Engineer: The target is the HTH-type transcriptional regulator sinR, from Clostridia.

Target sequence: MMNIGNVIKKYRKELGYTQEEMANRLGVTTPAVNKWENGNSNPDIELLAPIARLLHISLDTLLSFRENLTDLEIEEMIHKMDKMFSEEGFEKTYQWAVNTIKEYSNCNLLIWQIAVMLDSRRIIGMCENPDRYDEQINSWYEMALSDKDEKIQHYAADSLFGFYLRKKNYEMAEKYLNYFSDYDPMKKVKQGQLYMKQGKKRRGI

Starting nanobody: QLQLVESGGGLVQAGGSMRLSCAASRNIRFMDMGWHRQAPGKQRELVAKILFGIPDYADSVKGRFTISRDNTKNTVYLQMNSLKVEDTAVYYCAALALASLETYWGQGTQVTVSS

In silico complex, binder last:
């Protein structure tokens, strides 16, 4: 993802403006433009529209905004996340996940994938206090469940079923089983898992 | 239910090559896929795994084995080069389904490396 300074530099050069010419047209100093382009500061929010008009680009282009991530972009982010668990540790990876979801809060597929990565890695013991992440992971699964895309709903429902099954909350697990079609052969498999776990609970296991 | 079927095993001379395949009964896009092996009298051990195209290898096979996946064919491959007698084992395909966090295993395929 290109930062705003790199975008300004690219389009200023394409138009043939020097940093001084751009600064004069915007009513700012040449050092301010230079700091923007080098990543040492950002333009004030009031300058974003004037900058975009001067450069003959949209605000979306200036901010490198794309409404939807591609599947490849999501996969690249999850690859980065997977490396972070071993290179930086679980807690730093979790903080990265929180900040990433804040930035891409409208991308429920990404939210679901981030949640399953944290869930899977805490289950295999990559963090000291796995239960402390229950509320956040559950909340992200619920956010993904709200997506209008039936495939994403199904992924989230599957994860929530497993989440509550592992917590021995069979009442809640059964709730999420209802997201599966009666014609889906996996529903019967999941129903069987639930009955077996409920039978062990009644017998004191 | 996910079914995994391994193929490609058999007898090979030391120094030779062999390619294992693992065909999955449904889409593997969101699965952590891997190969494990169990030599006679030993515990099952991870050989290689692959998540979203990022492989990880046991030290004993680095540089000799290559794992890959083809999501369009729901298939994972293990290319085994420079085979050694100690690579003799039953090789199992494994999948961790990320949505359910459930683990699935194939039935295994025998690889025998003779000197």
């Amino acid at each position: 993802m290109m930062n705003i300074g790199n975008v300004i530099k690219k389009y200023r050069k394409e138009l043939g403006y020097t940093q001084e010419e751009m600064a004069n047209r915007l009513g700012v100093t040449t050092p301010a433009v230079n700091k923007w382009e080098n990543g040492n500061s950002n333009p004030d929010i009031e300058l974003l529209a004037p900058i975009a008009r001067l450069l003959h680009i949209s605000l979306d282009t200036l901010l490198s905004f794309r409404e939807n991530l591609t599947d490849l972009e999501i996969e690249e982010m999850i690859h980065k996340m997977d490396k972070m668990f071993s290179e930086e540790g679980f807690e730093k990876t979790y903080q990265w996940a929180v900040n990433t979801i804040k930035e891409y809060s409208n991308c429920n597929l990404l939210i679901w994938q981030i949640a399953v990565m944290l869930d899977s890695r805490r289950i295999i013991g990559m963090c000291e206090n796995p239960d402390r992440y229950d509320e956040q992971i559950n909340s992200w699964y619920e956010m993904a469940l709200s997506d209008k895309d039936e495939k994403i709903q199904h992924y989230a429902a599957d994860s929530l079923f497993g989440f509550y099954l592992r917590k021995k909350n069979y009442e809640m697990a059964e709730k999420y089983l209802n997201y599966f079609s009666d014609y889906d052969p996996m529903k019967k498999v999941k129903q069987g898992q639930l009955y077996m776990k409920q039978g062990k609970k009644r017998r004191g296991i | 239910q996910l079914q995994l079927v391994e193929s490609g095993g058999g007898l090979v001379q030391a120094g030779g090559s062999m390619r294992l395949s693992c065909a999955a009964s449904r889409n593997i896009r969101f699965m952590d896929m891997g190969w494990h092996r169990q030599a006679p009298g030993k515990q099952r051990e991870l050989v290689a795994k692959i998540l979203f195209g990022i492989p990880d290898y046991a030290d004993s096979v680095k540089g000799r084995f290559t794992i890959s996946r083809d999501n369009t064919k729901n298939t994972v491959y293990l290319q085994m080069n420079s085979l050694k007698v100690e690579d003799t084992a039953v090789y199992y395909c494994a999948a961790l389904a990320l949505a359910s966090l459930e683990t699935y295993w194939g039935q295994g395929t025998q690889v025998t490396v003779s000197s």

Analyst: All structures and binding effects here are computed, not measured.

Engineer: Numbering each chain sequentially, binder F30 in CDR1 rests against target W112 and Y155. What does F30D do?

Analyst: Predicted binding is reduced. No reliable pose emerges, but a small, charged aspartate is probably a poor partner for those aromatic rings.

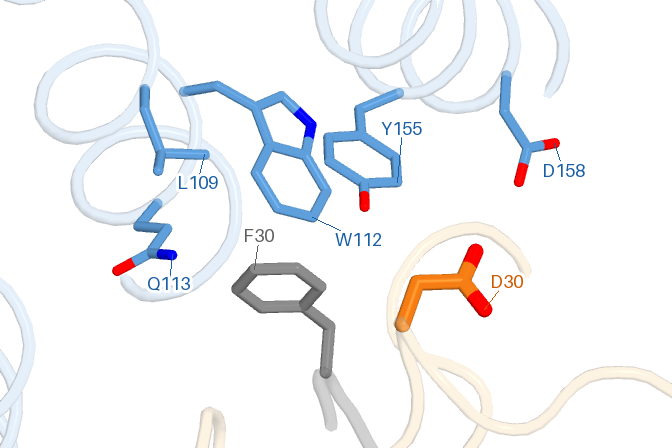
F30D near target L109, W112, Q113, Y155 and D158, with the old side chain gray, the new one orange and target residues blue. These views use one predicted model apiece and draw its polar contacts as dashes; some don't hold up in repeat predictions, and the text doesn't count them.

Engineer: And F30P, replacing the same ring?

Analyst: The modelled interface deteriorates, and the binder's placement is uncertain. Proline is nonpolar, but it likely cannot match the ring's reach and may constrain the loop.

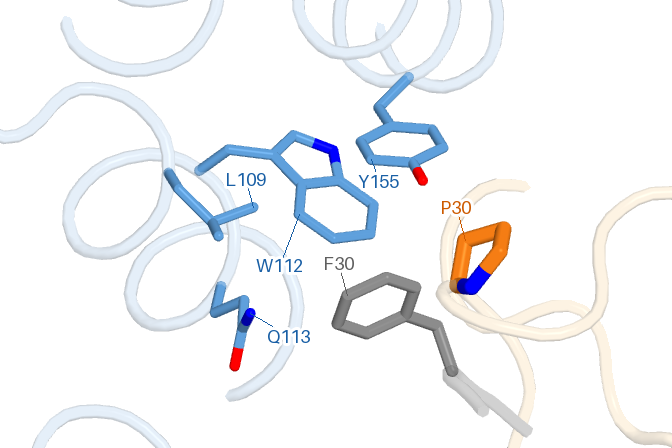
F30P with target L109, W112, Q113 and Y155.

Engineer: Next door, binder R29 forms a salt bridge with target D71. How does R29I fare?

Analyst: Predicted binding is much weaker. There is no dependable pose to inspect, though isoleucine cannot pair with a carboxylate, so losing the bridge is a plausible cause.

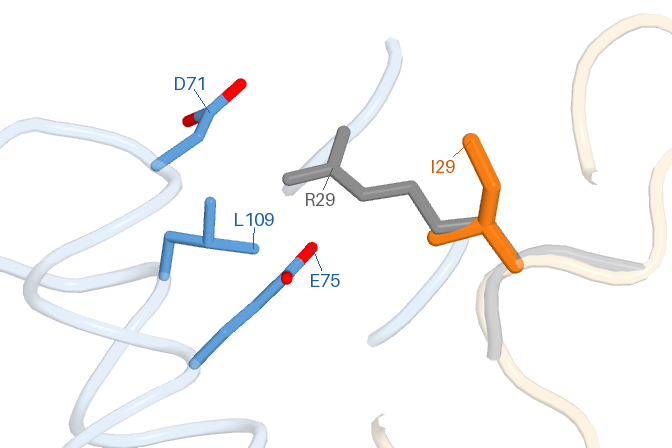
R29I laid onto the parent's pose, with target D71, E75 and L109.

Engineer: In CDR3, binder L101 lies against target D119, S120 and I123. What about L101Q?

Analyst: It is predicted to be harmful. The mutant's contacts are unresolved, but a polar amide may cover this stretch of helix less well than leucine.

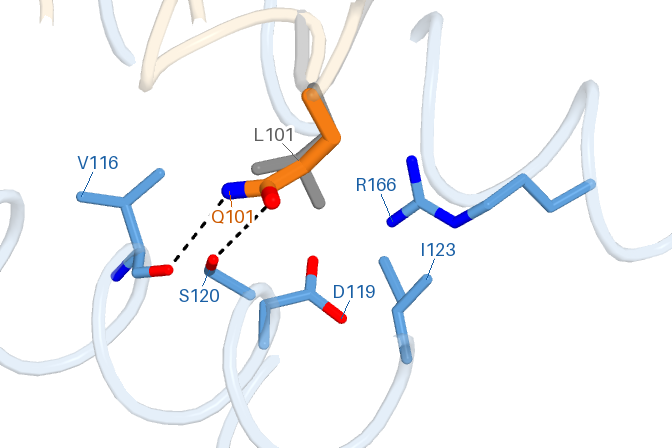
L101Q among target V116, D119, S120, I123 and R166.

Engineer: What if binder R29, the partner of target D71, takes the edit R29N?

Analyst: Predicted binding is reduced, with no trustworthy pose. Asparagine is short and neutral, which suggests that polarity alone cannot replace arginine's charge and reach.

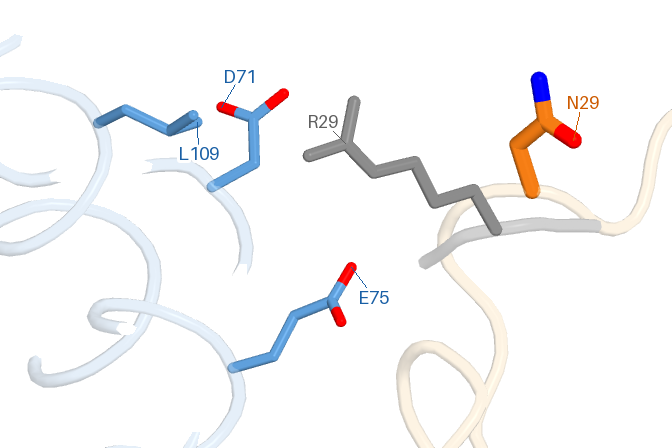
R29N beside target D71, E75 and L109.

Engineer: Binder F52 in CDR2 touches target E75, I78 and Q113. What happens with F52Y?

Analyst: The modelled interface improves greatly, and this mutant becomes the parent. Y52 keeps the packing against target E75 and I78 and hydrogen-bonds to Q113. Elsewhere, binder R26 gains contact with target M186. Tyrosine probably suits this partly polar patch because it adds a hydroxyl while retaining the ring.

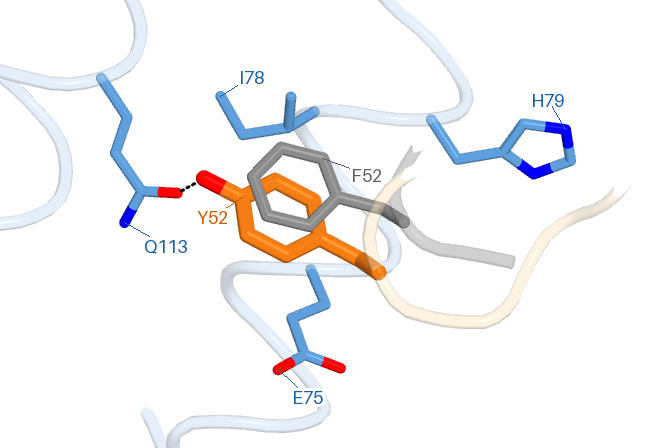
F52Y with target E75, I78, H79 and Q113.

Engineer: Binder L98 in CDR3 sits against target V116. What does L98V do to the new parent?

Analyst: It is predicted to weaken binding sharply. The binder adopts a different pose, with V98 against target D82 and its backbone hydrogen-bonded to target R121. The shorter, beta-branched valine may be unable to support the original fit.

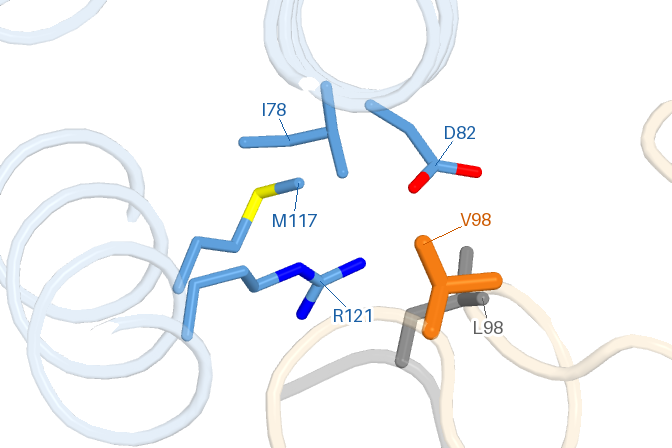
L98V with the old binder laid onto the new pose, showing target I78, D82, M117 and R121.

Engineer: Binder Y52 contacts target E75 and I78 and hydrogen-bonds to Q113. How does Y52H compare?

Analyst: Predicted binding is weaker. Histidine keeps the same partners, hydrogen bond included, so the contacts do not explain the loss. Its smaller, more polar ring may pack less effectively.

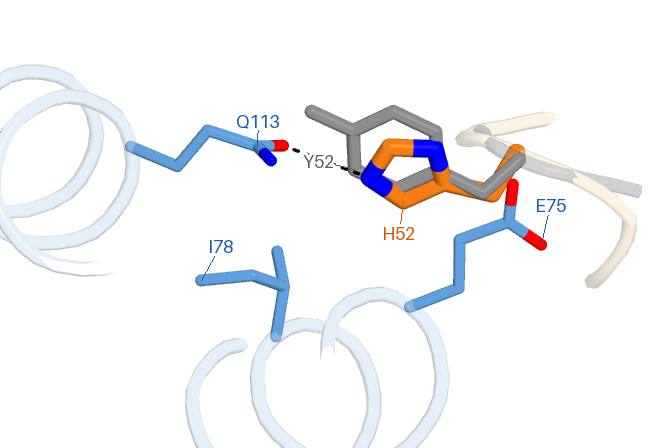
Y52H beside target E75, I78 and Q113.

Engineer: In this parent, binder F30 touches target L109, W112, Q113 and Y155. What about F30N?

Analyst: The modelled interface deteriorates. N30 touches and hydrogen-bonds to target Y155 but loses the other partners. Binder R29 also loses its bridge to target D71, and binder D56 comes near the like-charged target D82. As with aspartate and proline, the missing broad ring is the likely problem.

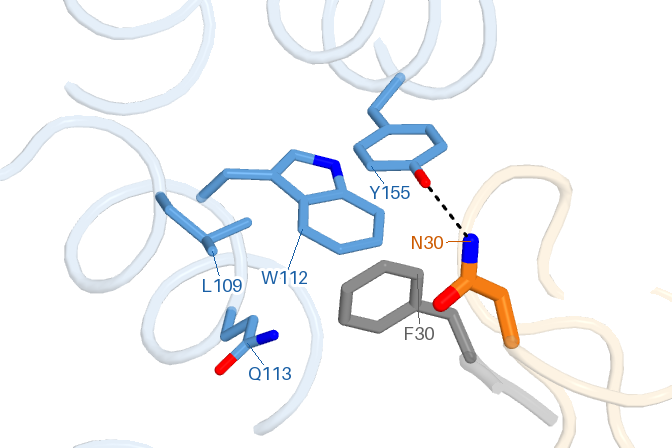
F30N with target L109, W112, Q113 and Y155.

Engineer: And L98R, where the binder's leucine meets target V116?

Analyst: Predicted binding is greatly reduced, and no pose is convincing. A long, charged side chain probably fits poorly against this nonpolar spot.

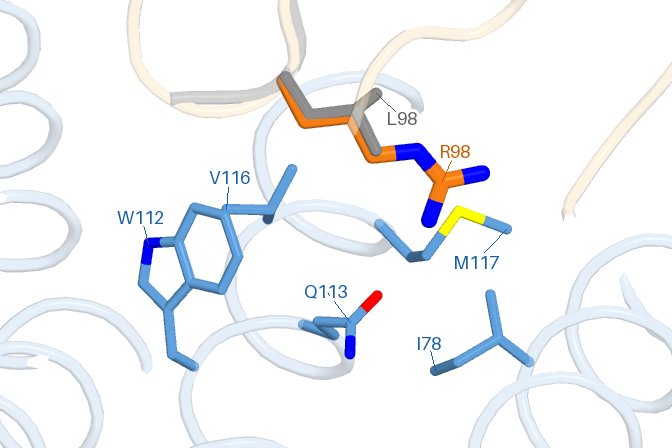
L98R among target I78, W112, Q113, V116 and M117.

Engineer: Binder D32 in CDR1 has no consistent contact with the target. What does D32E do?

Analyst: It is predicted to be helpful, so the parent now carries D32E+F52Y. E32 forms a salt bridge with target R121, although it also lies near the acidic target D82, and binder R26 loses its contact with target M186. The extra methylene likely brings the carboxylate within reach of the arginine, outweighing those costs.

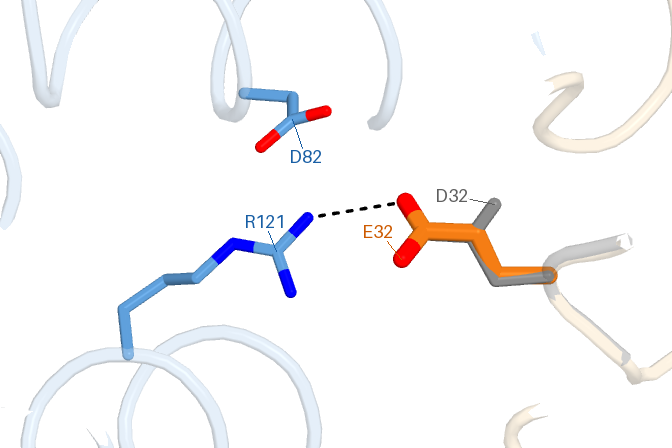
D32E with target D82 and R121.

Engineer: How does L98I fare at the binder's contact with target V116?

Analyst: Predicted binding is far weaker, and the pose is uncertain. Isoleucine matches leucine in size and is similarly hydrophobic, so shape probably matters: like valine, it branches next to the backbone.

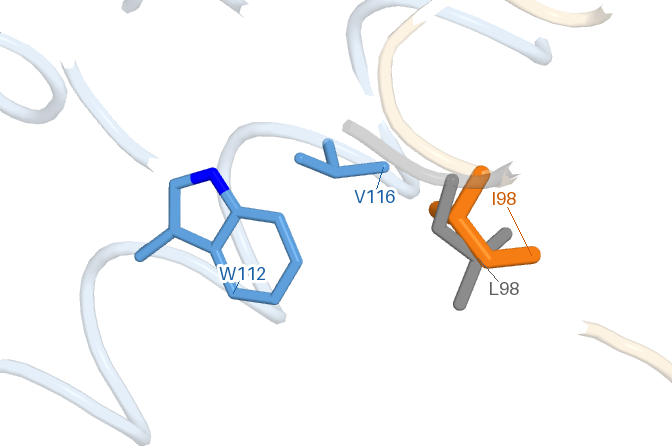
L98I beside target W112 and V116.

Engineer: Binder L96 in CDR3 only grazes target S120 and R121. What happens with L96F?

Analyst: The edit is predicted to weaken binding. F96 settles against target S120, and binder K49 is no longer near the like-charged target R121. Both changes look favorable, so the contacts leave this result unexplained.

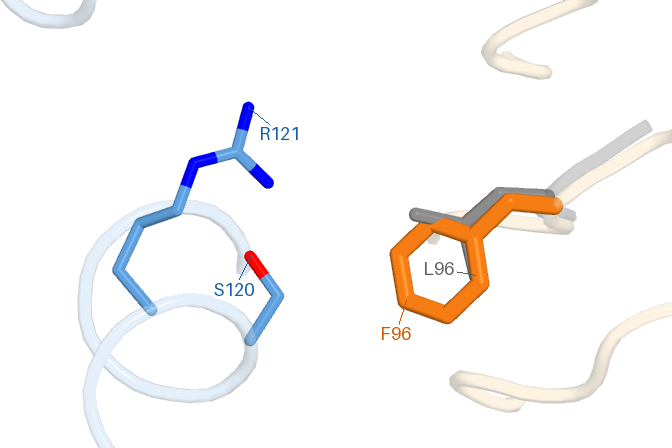
L96F with target S120 and R121.

Engineer: And L96I, at the same light contact?

Analyst: Predicted binding is reduced. I96 makes no lasting contact with the target. Taken with the phenylalanine mutant, this may mean that leucine's shape helps position CDR3.

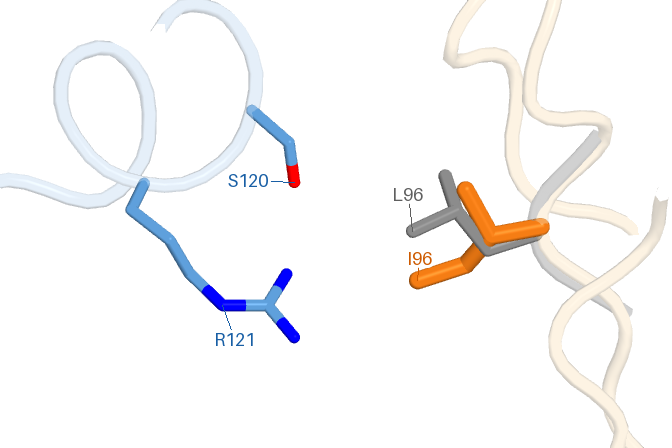
L96I near target S120 and R121.

Engineer: Binder L51 in CDR2 leans on target M117. What does L51G do?

Analyst: The modelled interface deteriorates severely. G51 has no stable target contact. Removing the side chain likely costs hydrophobic packing against the methionine and may loosen the loop.

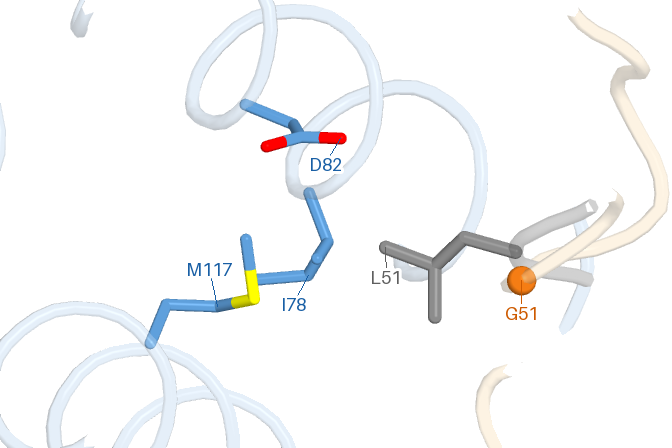
L51G with target I78, D82 and M117.

Engineer: Which design is best overall?

Analyst: D32E+F52Y, which has a confidently modelled interface and much stronger predicted binding than the start.

Its sequence: QLQLVESGGGLVQAGGSMRLSCAASRNIRFMEMGWHRQAPGKQRELVAKILYGIPDYADSVKGRFTISRDNTKNTVYLQMNSLKVEDTAVYYCAALALASLETYWGQGTQVTVSS

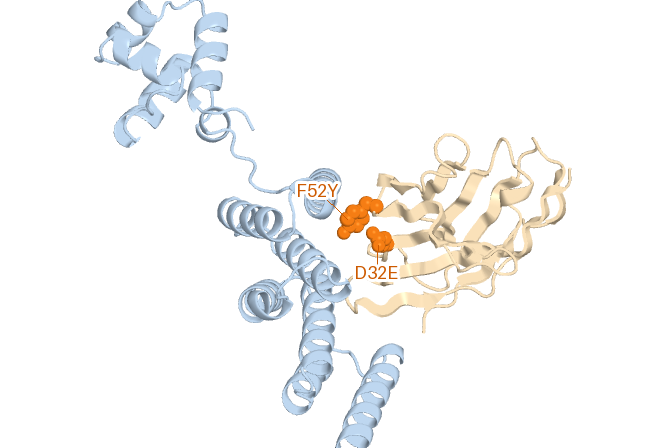
The whole final complex, with the target pale blue, the binder pale orange and binder E32 and Y52 as orange spheres.

Engineer: What does this target want from a binder?

Analyst: The predictions favor aromatic and leucine side chains fitted against its helices, supported by salt bridges. Binder position 30 suits phenylalanine, against target L109, W112, Q113 and Y155. Position 52 suits tyrosine, which covers target E75 and I78 and hydrogen-bonds to Q113. Leucine is favored at binder 51 against target M117, at 98 against V116, at 101 against D119 and S120, and at 96 despite its light contact.

Long charged side chains are favored at binder R29 and E32, opposite target D71 and R121 respectively. Binder I54 also touches target H79, the backbone of binder A99 hydrogen-bonds to target S159, and binder E102 hydrogen-bonds to target Q193, though no mutant tests these.

The predictions argue against removing the ring at binder 30 or the charge at 29, and against histidine at 52 or glutamine at 101. The largest predicted losses come from isoleucine at 29, glycine at 51 and every replacement tried at 98, where even leucine's close relatives fare poorly.